The target is FlgC from an unclassified Nitrospira, a rod protein of the bacterial flagellar basal body. The site considered here is a mostly helical surface where nonpolar side chains lie among polar and charged ones.

Target sequence: MKPIGNQVPHSPDRYVSRQGAIGYLTKSLEAKPDKEPPWRHLMIGAIHSALSGLTAFSRQIEVTAHNVANVNTDGFKKSHVELVSVETGGVLPVVRKDDSAGPTVLRDNGYGPAKVELSNVDLGEEAVNQIIGQRGFEANIQALKTANDMLGSILDIKK

The starting design is a 75-residue minibinder with two helices, a connecting loop and a glutamate-rich tail.

Starting sequence: GKEMSKELKSILKELSKLKEALEKELKKKKDGMAYWARDKIKQRLEQLEELIEEVEEELEEEEEEEEEEEEEEEE

In silico complex, binder last:
């Protein structure tokens, strides 16, 4: 098992491709040529934003699966996920219960007819929500793969 | 450098939590019409596992660079 807490600074071999900007922005850019390129920090921020999206759309998938599993559960009240943007550039899943009435039927339970409220789940709506959650999850997976690949490509540029 | 390794470990931790949550959902008992939802969860798990492996490879590469720097400083 490798200890992780004691680390030294990275090699300063990583830097941006040569551009003609030195004459205009020399003070700001020169502060970092021996260190990690500035876009690595931006890529890490994008990764955290995409992780937030993965979590949110995973929640959507979970809620949809739970609703569908209870389509035949009398009295069940479905939930839905509302995605809220946060200041850090990600999203926050807020789960809300939908208390709207399901269909009511009469059933004989051995003591005469009694009203039974059915689940308020709509399978068509849940299918659409599943597609939305799936699409969102896939988009964030691709964003993370792209960011990870770009980090690896930056290492190759030093050749 | 050391911030990169910490960020990659944080990313792996969050991806592992997400994998565990989806695995829990997959194990819930389902009746009837839920089968297609389970198949979609399995597909997402496969994508997530592939991403975890890619990030693990980047972390290993970063840790090797850090170890090489430590060895050079000891000499």
């Amino acid at each position: 098992m490798k200890p992780i807490g004691n680390q030294v600074p990275h090699s300063p071999d990583r830097y941006v491709s040569r551009q003609g900007a030195i004459g205009y922005l020399t003070k700001s850019l020169e502060a970092k040529p021996d260190k990690e390129p500035p876009w690595r920090h931006l890529m890490i921020g994008a990764i955290h934003s995409a992780l937030s999206g993965l979590t949110a759309f995973s929640r959507q998938i979970e809620v949809t699966a739970h609703n569908v599993a209870n389509v035949n559960t009398d009295g069940f009240k479905k939930s839905h996920v509302e995605l809220v943007s946060v200041e850090t550039g990600g999203v926050l899943p807020v789960v809300r219960k939908d208390d709207s009435a399901g269909p009511t039927v009469l059933r004989d339970n051995g003591y005469g007819p009694a009203k039974v409220e059915l689940s308020n789940v709509d399978l068509g709506e849940e299918a659409v929500n599943q597609i939305i959650g799936q699409r969102g999850f896939e988009a964030n997976i691709q964003a993370l793969k792209t960011a990870n690949d770009m980090l690896g490509s930056i290492l190759d540029i030093k050749k | 450098g050391k911030e990169m390794s910490k960020e990659l470990k944080s990313i792996l931790k969050e991806l592992s939590k997400l994998k565990e949550a989806l695995e829990k959902e997959l194990k819930k008992k389902k009746d009837g019409m839920a089968y297609w939802a389970r198949d979609k969860i399995k597909q997402r798990l496969e994508q997530l596992e592939e991403l975890i492996e890619e990030v693990e490879e980047e972390l290993e590469e970063e840790e090797e660079e850090e170890e090489e720097e430590e060895e050079e400083e000891e000499e």

All structures and binding effects described here are computed, not measured. Each step makes one or more substitutions in the template, the best design so far, and is compared with it. The first template is the starting design, which the model cannot place reliably on the target.

Step 1 is L22→K + L48→F + E67→M, which, from what the model says, likely diminishes binding. One helix leucine becomes charged, another becomes aromatic, and the tail loses an acid. Neither design has a dependable placement, so contacts cannot explain the loss.

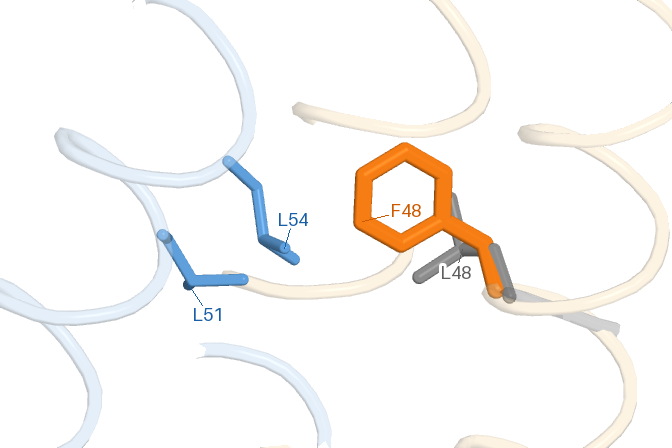
Binder L48→F near target L51 and L54, with the old binder overlaid on the new pose; in close-ups the old side chain is gray, the new one orange and target residues blue. Only one of the repeated predictions is pictured each time, with dashes for its possible hydrogen bonds; a bond that most other predictions lack is treated as absent in the text.

In step 2, S10→K is expected to leave the complex about as strong as before. The added positive charge on the first helix does not settle the binder on the target, and it is not kept.

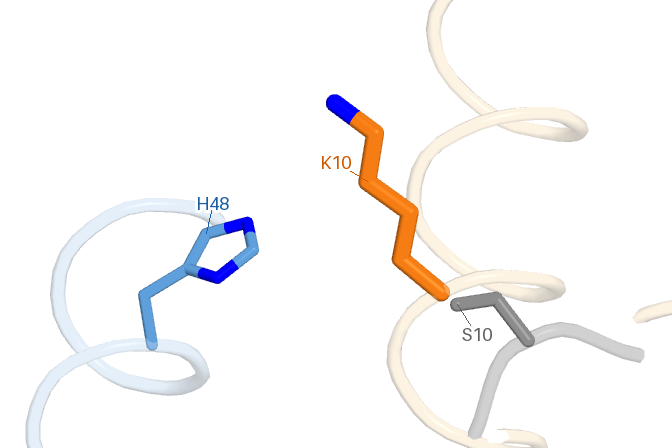
Binder S10→K near target H48.

In step 3, the modeled complex suggests that L18→F loosens binding. A rigid ring replaces a branched aliphatic side chain in the first helix, but the placement is too uncertain to show why that hurts.

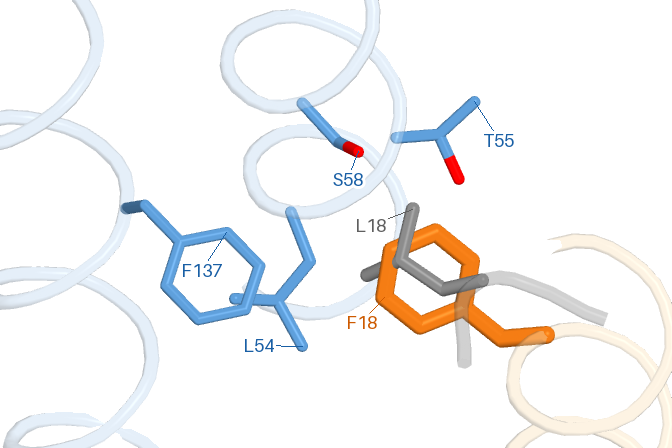
Binder L18→F with target L54, T55, S58 and F137.

For step 4, E14→A + R44→K + E66→D, the computed outcome is negative for binding. The first substitution removes a charge, while the others change shape and keep theirs. No reliable contacts point to a cause, and the template stands.

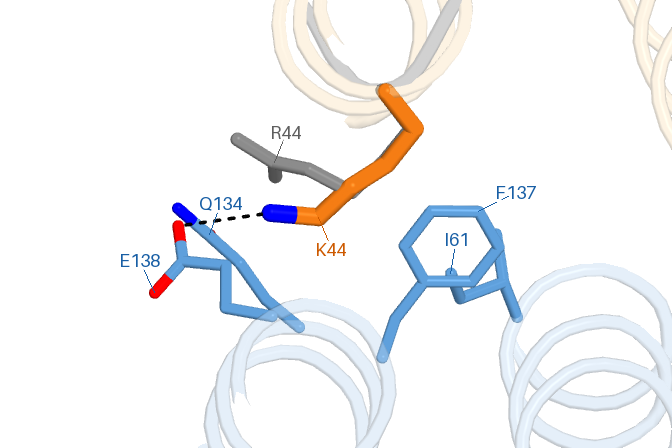
Binder R44→K with target I61, Q134, F137 and E138, the old binder overlaid on the new pose.

Step 5, E25→I, likely has little effect on binding, according to the model. A nonpolar side chain in place of an acid late in the first helix leaves the pose unresolved, and it is set aside.

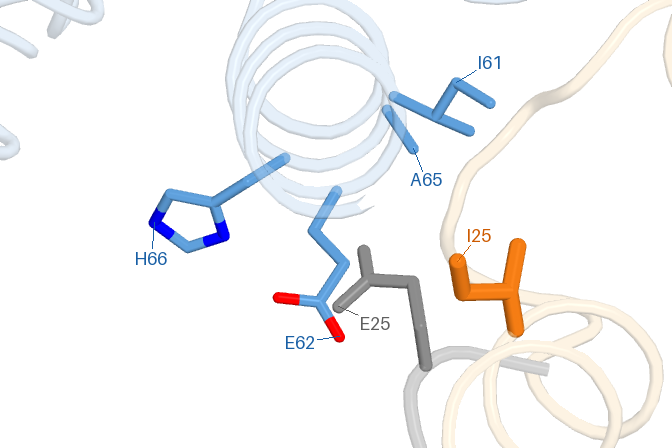
Binder E25→I with target I61, E62, A65 and H66.

In step 6, L18→Y is expected to weaken the complex. Tyrosine is the second aromatic residue to fare poorly here, hinting that a ring is a bad fit, though no trustworthy contacts confirm it.

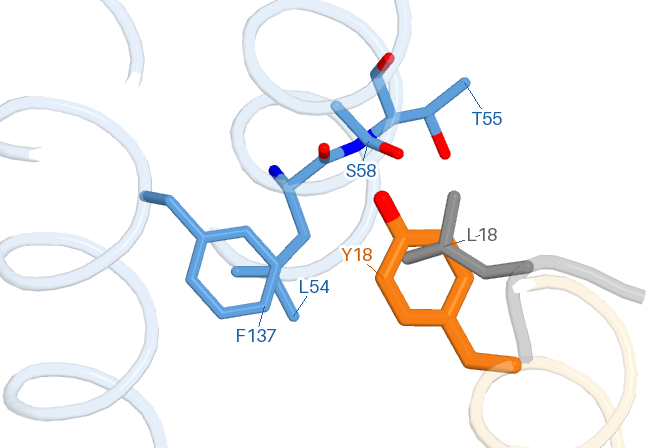
Binder L18→Y with target L54, T55, S58 and F137.

In step 7, modeling suggests that E66→S hardly changes binding. The tail loses one of its many negative charges, the binder still has no defined position, and the template stays.

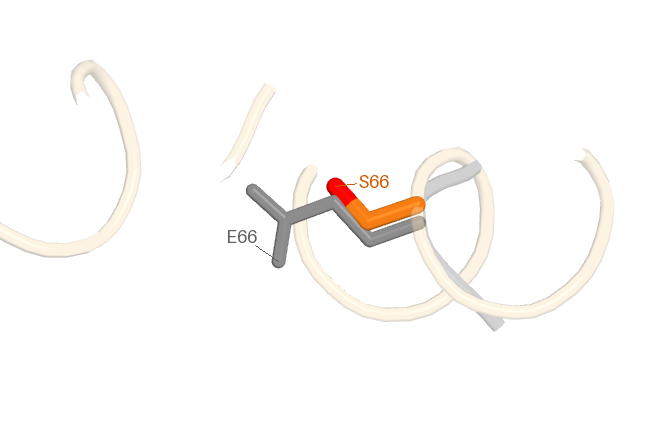
Binder E66→S, the old binder overlaid on the new pose, with no target residue close enough to draw.

For step 8, K2→Y + E62→Q + E69→K, the computed outcome is roughly flat for binding. Altering charges near both ends of the binder produces no convincing interface, and none of the three is retained.

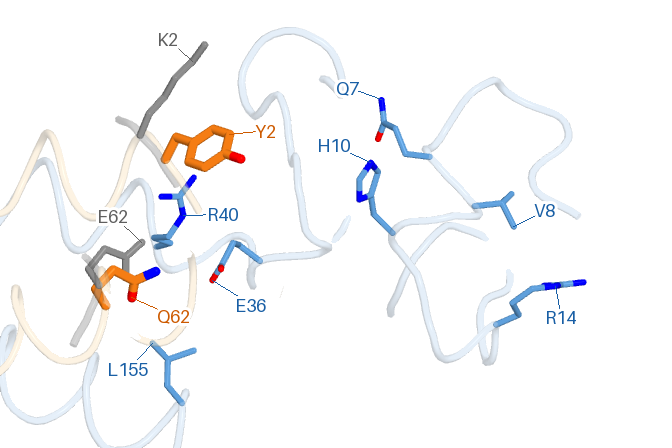
Binder K2→Y and E62→Q, with target residues including H10, R14, E36, R40 and L155.

Step 9, G1→S + L18→Q + Q47→E, likely reduces binding in the model. Position 18 turns polar and the second helix gains an acid. The pose remains uncertain, and the loss cannot be assigned to one substitution.

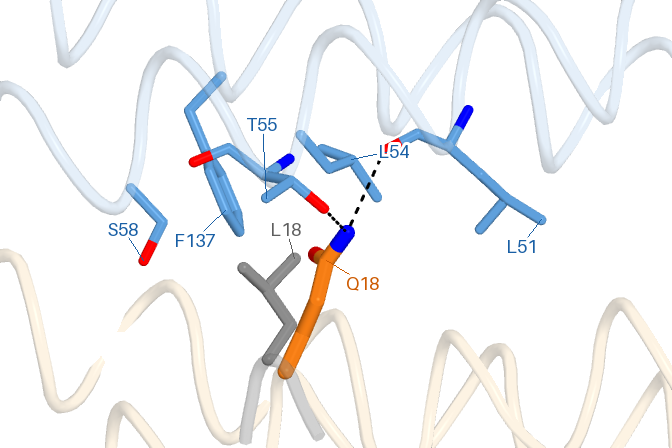
Binder L18→Q with target L51, L54, T55, S58 and F137.

In step 10, K9→G + L48→E + E66→A is expected to give a weaker complex. Glycine tends to destabilize helices, and glutamate is a poor stand-in where leucine is buried. Either could matter, but there are no dependable contacts to check, and the starting design remains the template.

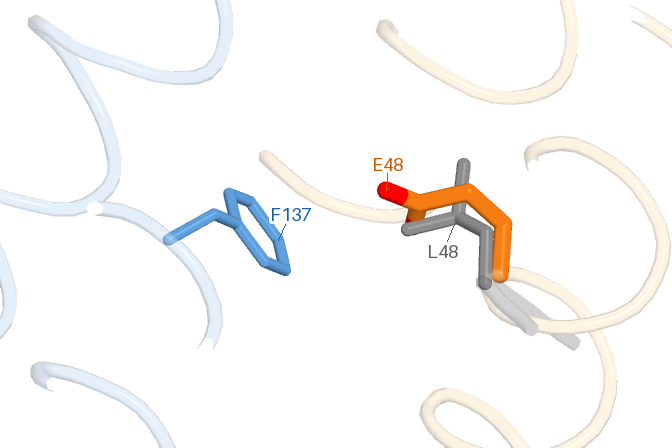
Binder L48→E near target F137, the old binder overlaid on the new pose.

In step 11, the modeled complex suggests that K29→Y tightens binding greatly. With lysine at this loop position, the binder had no settled placement. Now it has one, with the tyrosine lying against target A65, H66 and A69 and hydrogen bonding to the backbone of H66.

The two small alanines plausibly leave room for a flat ring, which can cover nonpolar surface while still offering a polar group. That combination may anchor the loop better than a flexible, charged lysine. This variant becomes the template.

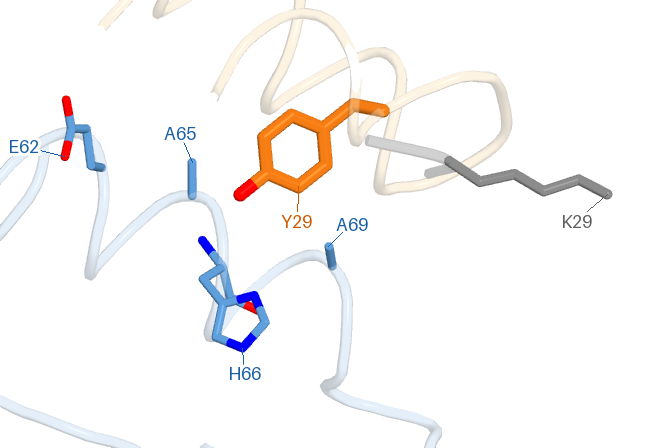
Binder K29→Y with target E62, A65, H66 and A69.

For step 12, L51→F, the computed outcome is strongly negative for binding. The binder's leucine, in the second helix, rests against target I141, L144 and K145. Phenylalanine keeps the last two but trades I141 for the polar N148. Binder E58 gains a hydrogen bond to target N148, while binder E54 loses a backbone-mediated one to it. The ring seems to fit this patch less well, and the template keeps leucine.

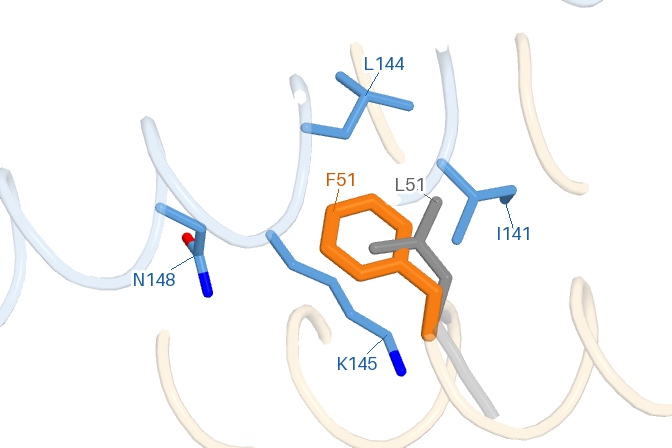
Binder L51→F with target I141, L144, K145 and N148.

Step 13, L18→H, likely diminishes binding sharply, from what the model says. The binder's leucine touches target L54. Histidine keeps that contact and also reaches target T55, forming a hydrogen bond with it. The extra bond evidently does not pay for the change, perhaps because a polar ring matches the nonpolar surface poorly. The variant is dropped.

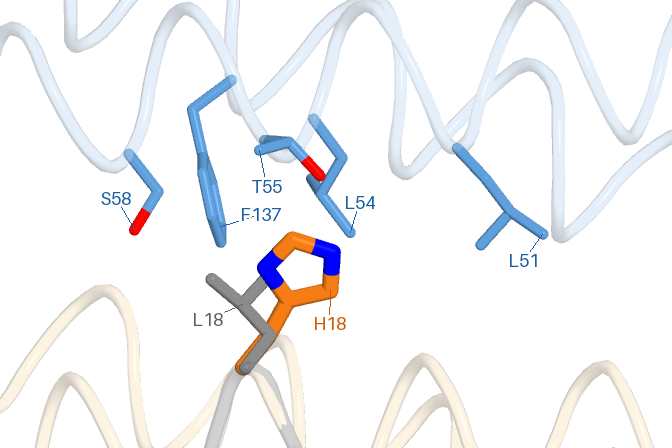
Binder L18→H with target L51, L54, T55, S58 and F137.

In step 14, L48→V is expected to strengthen the complex. The leucine in the binder's second helix only grazes target L54, F137 and I141, whereas the shorter valine sits against F137 and the pose shifts. Binder M4 now meets target G152, binder E7 meets target L151, and binder W36 meets target A127.

The shift costs the contact of binder Y29 with target H66, along with the salt bridges from binder R44 to target E138 and from binder E50 to target K145. A smaller nonpolar side chain may let the helices seat well enough to outweigh those losses. V48 joins Y29 in the template.

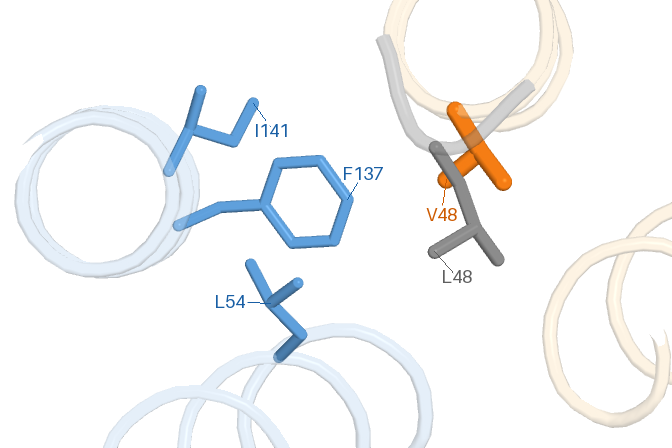
Binder L48→V with target L54, F137 and I141.

In step 15, the model suggests that L18→S loosens binding severely. In the current template, binder L18 lies against both target L54 and F137. With serine, the binder can no longer be placed reliably, probably because so small and polar a side chain cannot fill that hydrophobic space. Leucine stays.

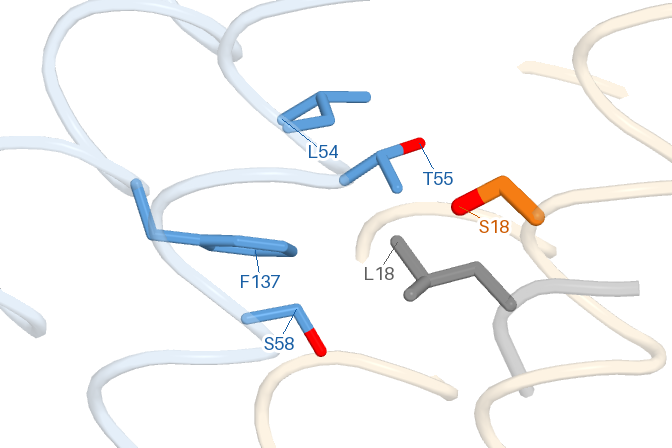
Binder L18→S with target L54, T55, S58 and F137.

For step 16, V55→T, the computed outcome is essentially flat for binding. Neither of these similarly shaped side chains on the second helix makes lasting contact with the target. A close approach between two acids, binder E62 and target D156, disappears without clear benefit, and the template is unchanged.

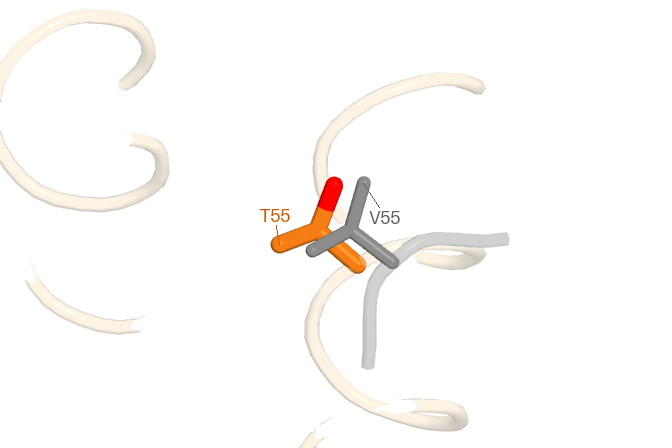
Binder V55→T, with no target residue close enough to draw.

Step 17 tries L18→F on the current template, and the model indicates that it likely cuts binding substantially. The leucine's contacts with target L54 and F137 give way to an uncertain pose, so the variant is discarded. Since phenylalanine is also nonpolar, hydrophobicity alone seems insufficient. A need for leucine's size and shape as well would fit every replacement tried here.

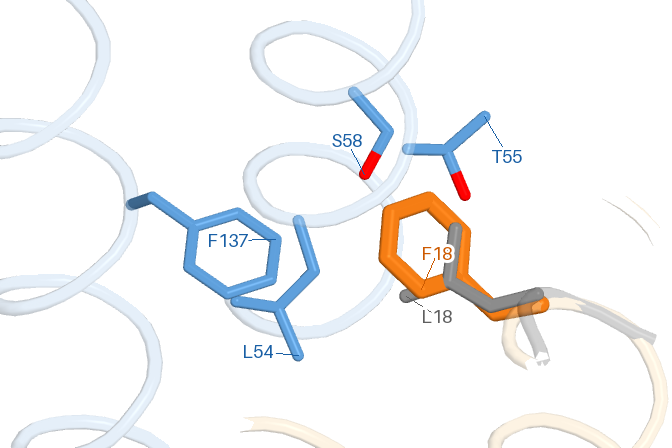
Binder L18→F with target L54, T55, S58 and F137, the variant overlaid on the earlier design's pose.

In step 18, E25→S + R44→Q + V55→T is expected to make the complex stronger. Binder E25 presses against target E62, bringing two negative charges together, while serine only brushes it. Binder R44 contacts target I61, Q134 and F137, with hydrogen bonds to Q134 and the backbones of F57 and Q130. Glutamine gives up the backbone bonds but keeps the bond to Q134, stays against I61 and F137, and adds target S58. Binder position 55 still makes no lasting contact.

Elsewhere, binder Y29 regains target H66 and binder M33 reaches target V68 and V71, while binder W36 loses target T64. Relief of repulsion and a more compact residue at 44 are both plausible contributors. V55→T was neutral alone, but the other two are not tested separately, so neither can take the credit. All three enter the template.

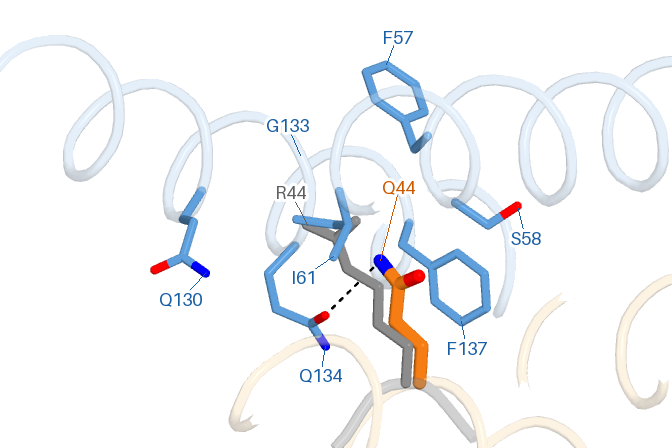
Binder R44→Q with target residues including S58, I61, Q130, Q134 and F137.

In step 19, the modeled complex suggests that A37→F + Q43→E + L51→F loosens binding greatly. All three lie in the second helix. Binder A37 touches target A65 and has a backbone-mediated hydrogen bond with target Q130. Phenylalanine spreads over target T64, A65, V68 and Q130 but loses that bond. Binder Q43 contacts target Q134 and hydrogen bonds to E138, whereas glutamate sets a like charge beside E138. Binder F51 again loses target I141.

The pose shifts, taking binder M4 from target G152 and L155 to R40. Binder E7 leaves target L151, and binder E14 gains a hydrogen bond to target H48. L51→F was damaging alone on an earlier template, so the shares of the other two remain unclear. None is kept.

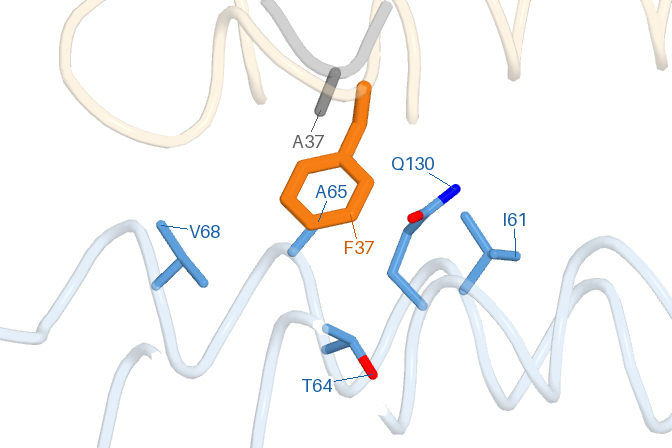
Binder A37→F with target I61, T64, A65, V68 and Q130, the old binder overlaid on the new pose.

The best design overall is the template from step 18, carrying E25→S + K29→Y + R44→Q + L48→V + V55→T. It has a confidently modeled interface and is predicted to bind far better than the starting design.

Final sequence: GKEMSKELKSILKELSKLKEALEKSLKKYKDGMAYWARDKIKQQLEQVEELIEETEEELEEEEEEEEEEEEEEEE

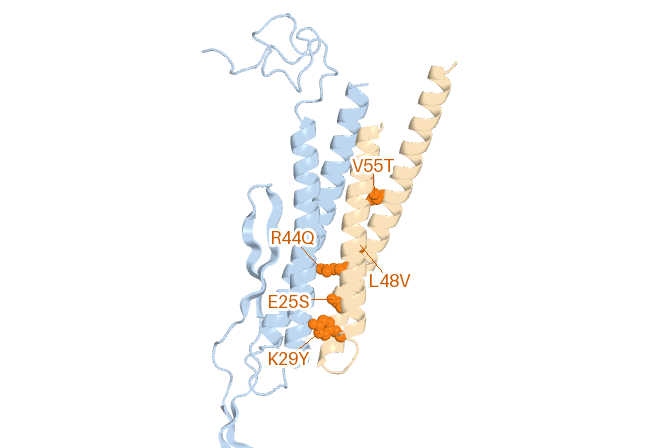
The final complex, with the target pale blue, the binder pale orange and side chains that differ from the start as orange spheres.

For this target, the predictions favor an aromatic anchor in the loop and well-fitted aliphatic side chains along both helices. Binder position 29 is best served by tyrosine, covering target A65, H66 and A69. Leucine suits binder position 18, against target L54 and F137, and position 51, against target I141 and K145. The smaller valine suits binder position 48, beside target F137.

Less directly tested, neutral glutamines at binder positions 43, 44 and 47 hydrogen bond to target Q134 or E138, and a small uncharged residue at 25 avoids repelling target E62. Binder M4, I11, L15, M33 and W36 extend the nonpolar contact, while salt bridges join binder E3, E54 and E69 to target R40, K145 and K159, respectively.

The predictions disfavor rings at binder positions 18 and 51, polar residues at 18 and, more tentatively, an acid facing target E138. An extra hydrogen bond is not expected to make up for a poor hydrophobic fit.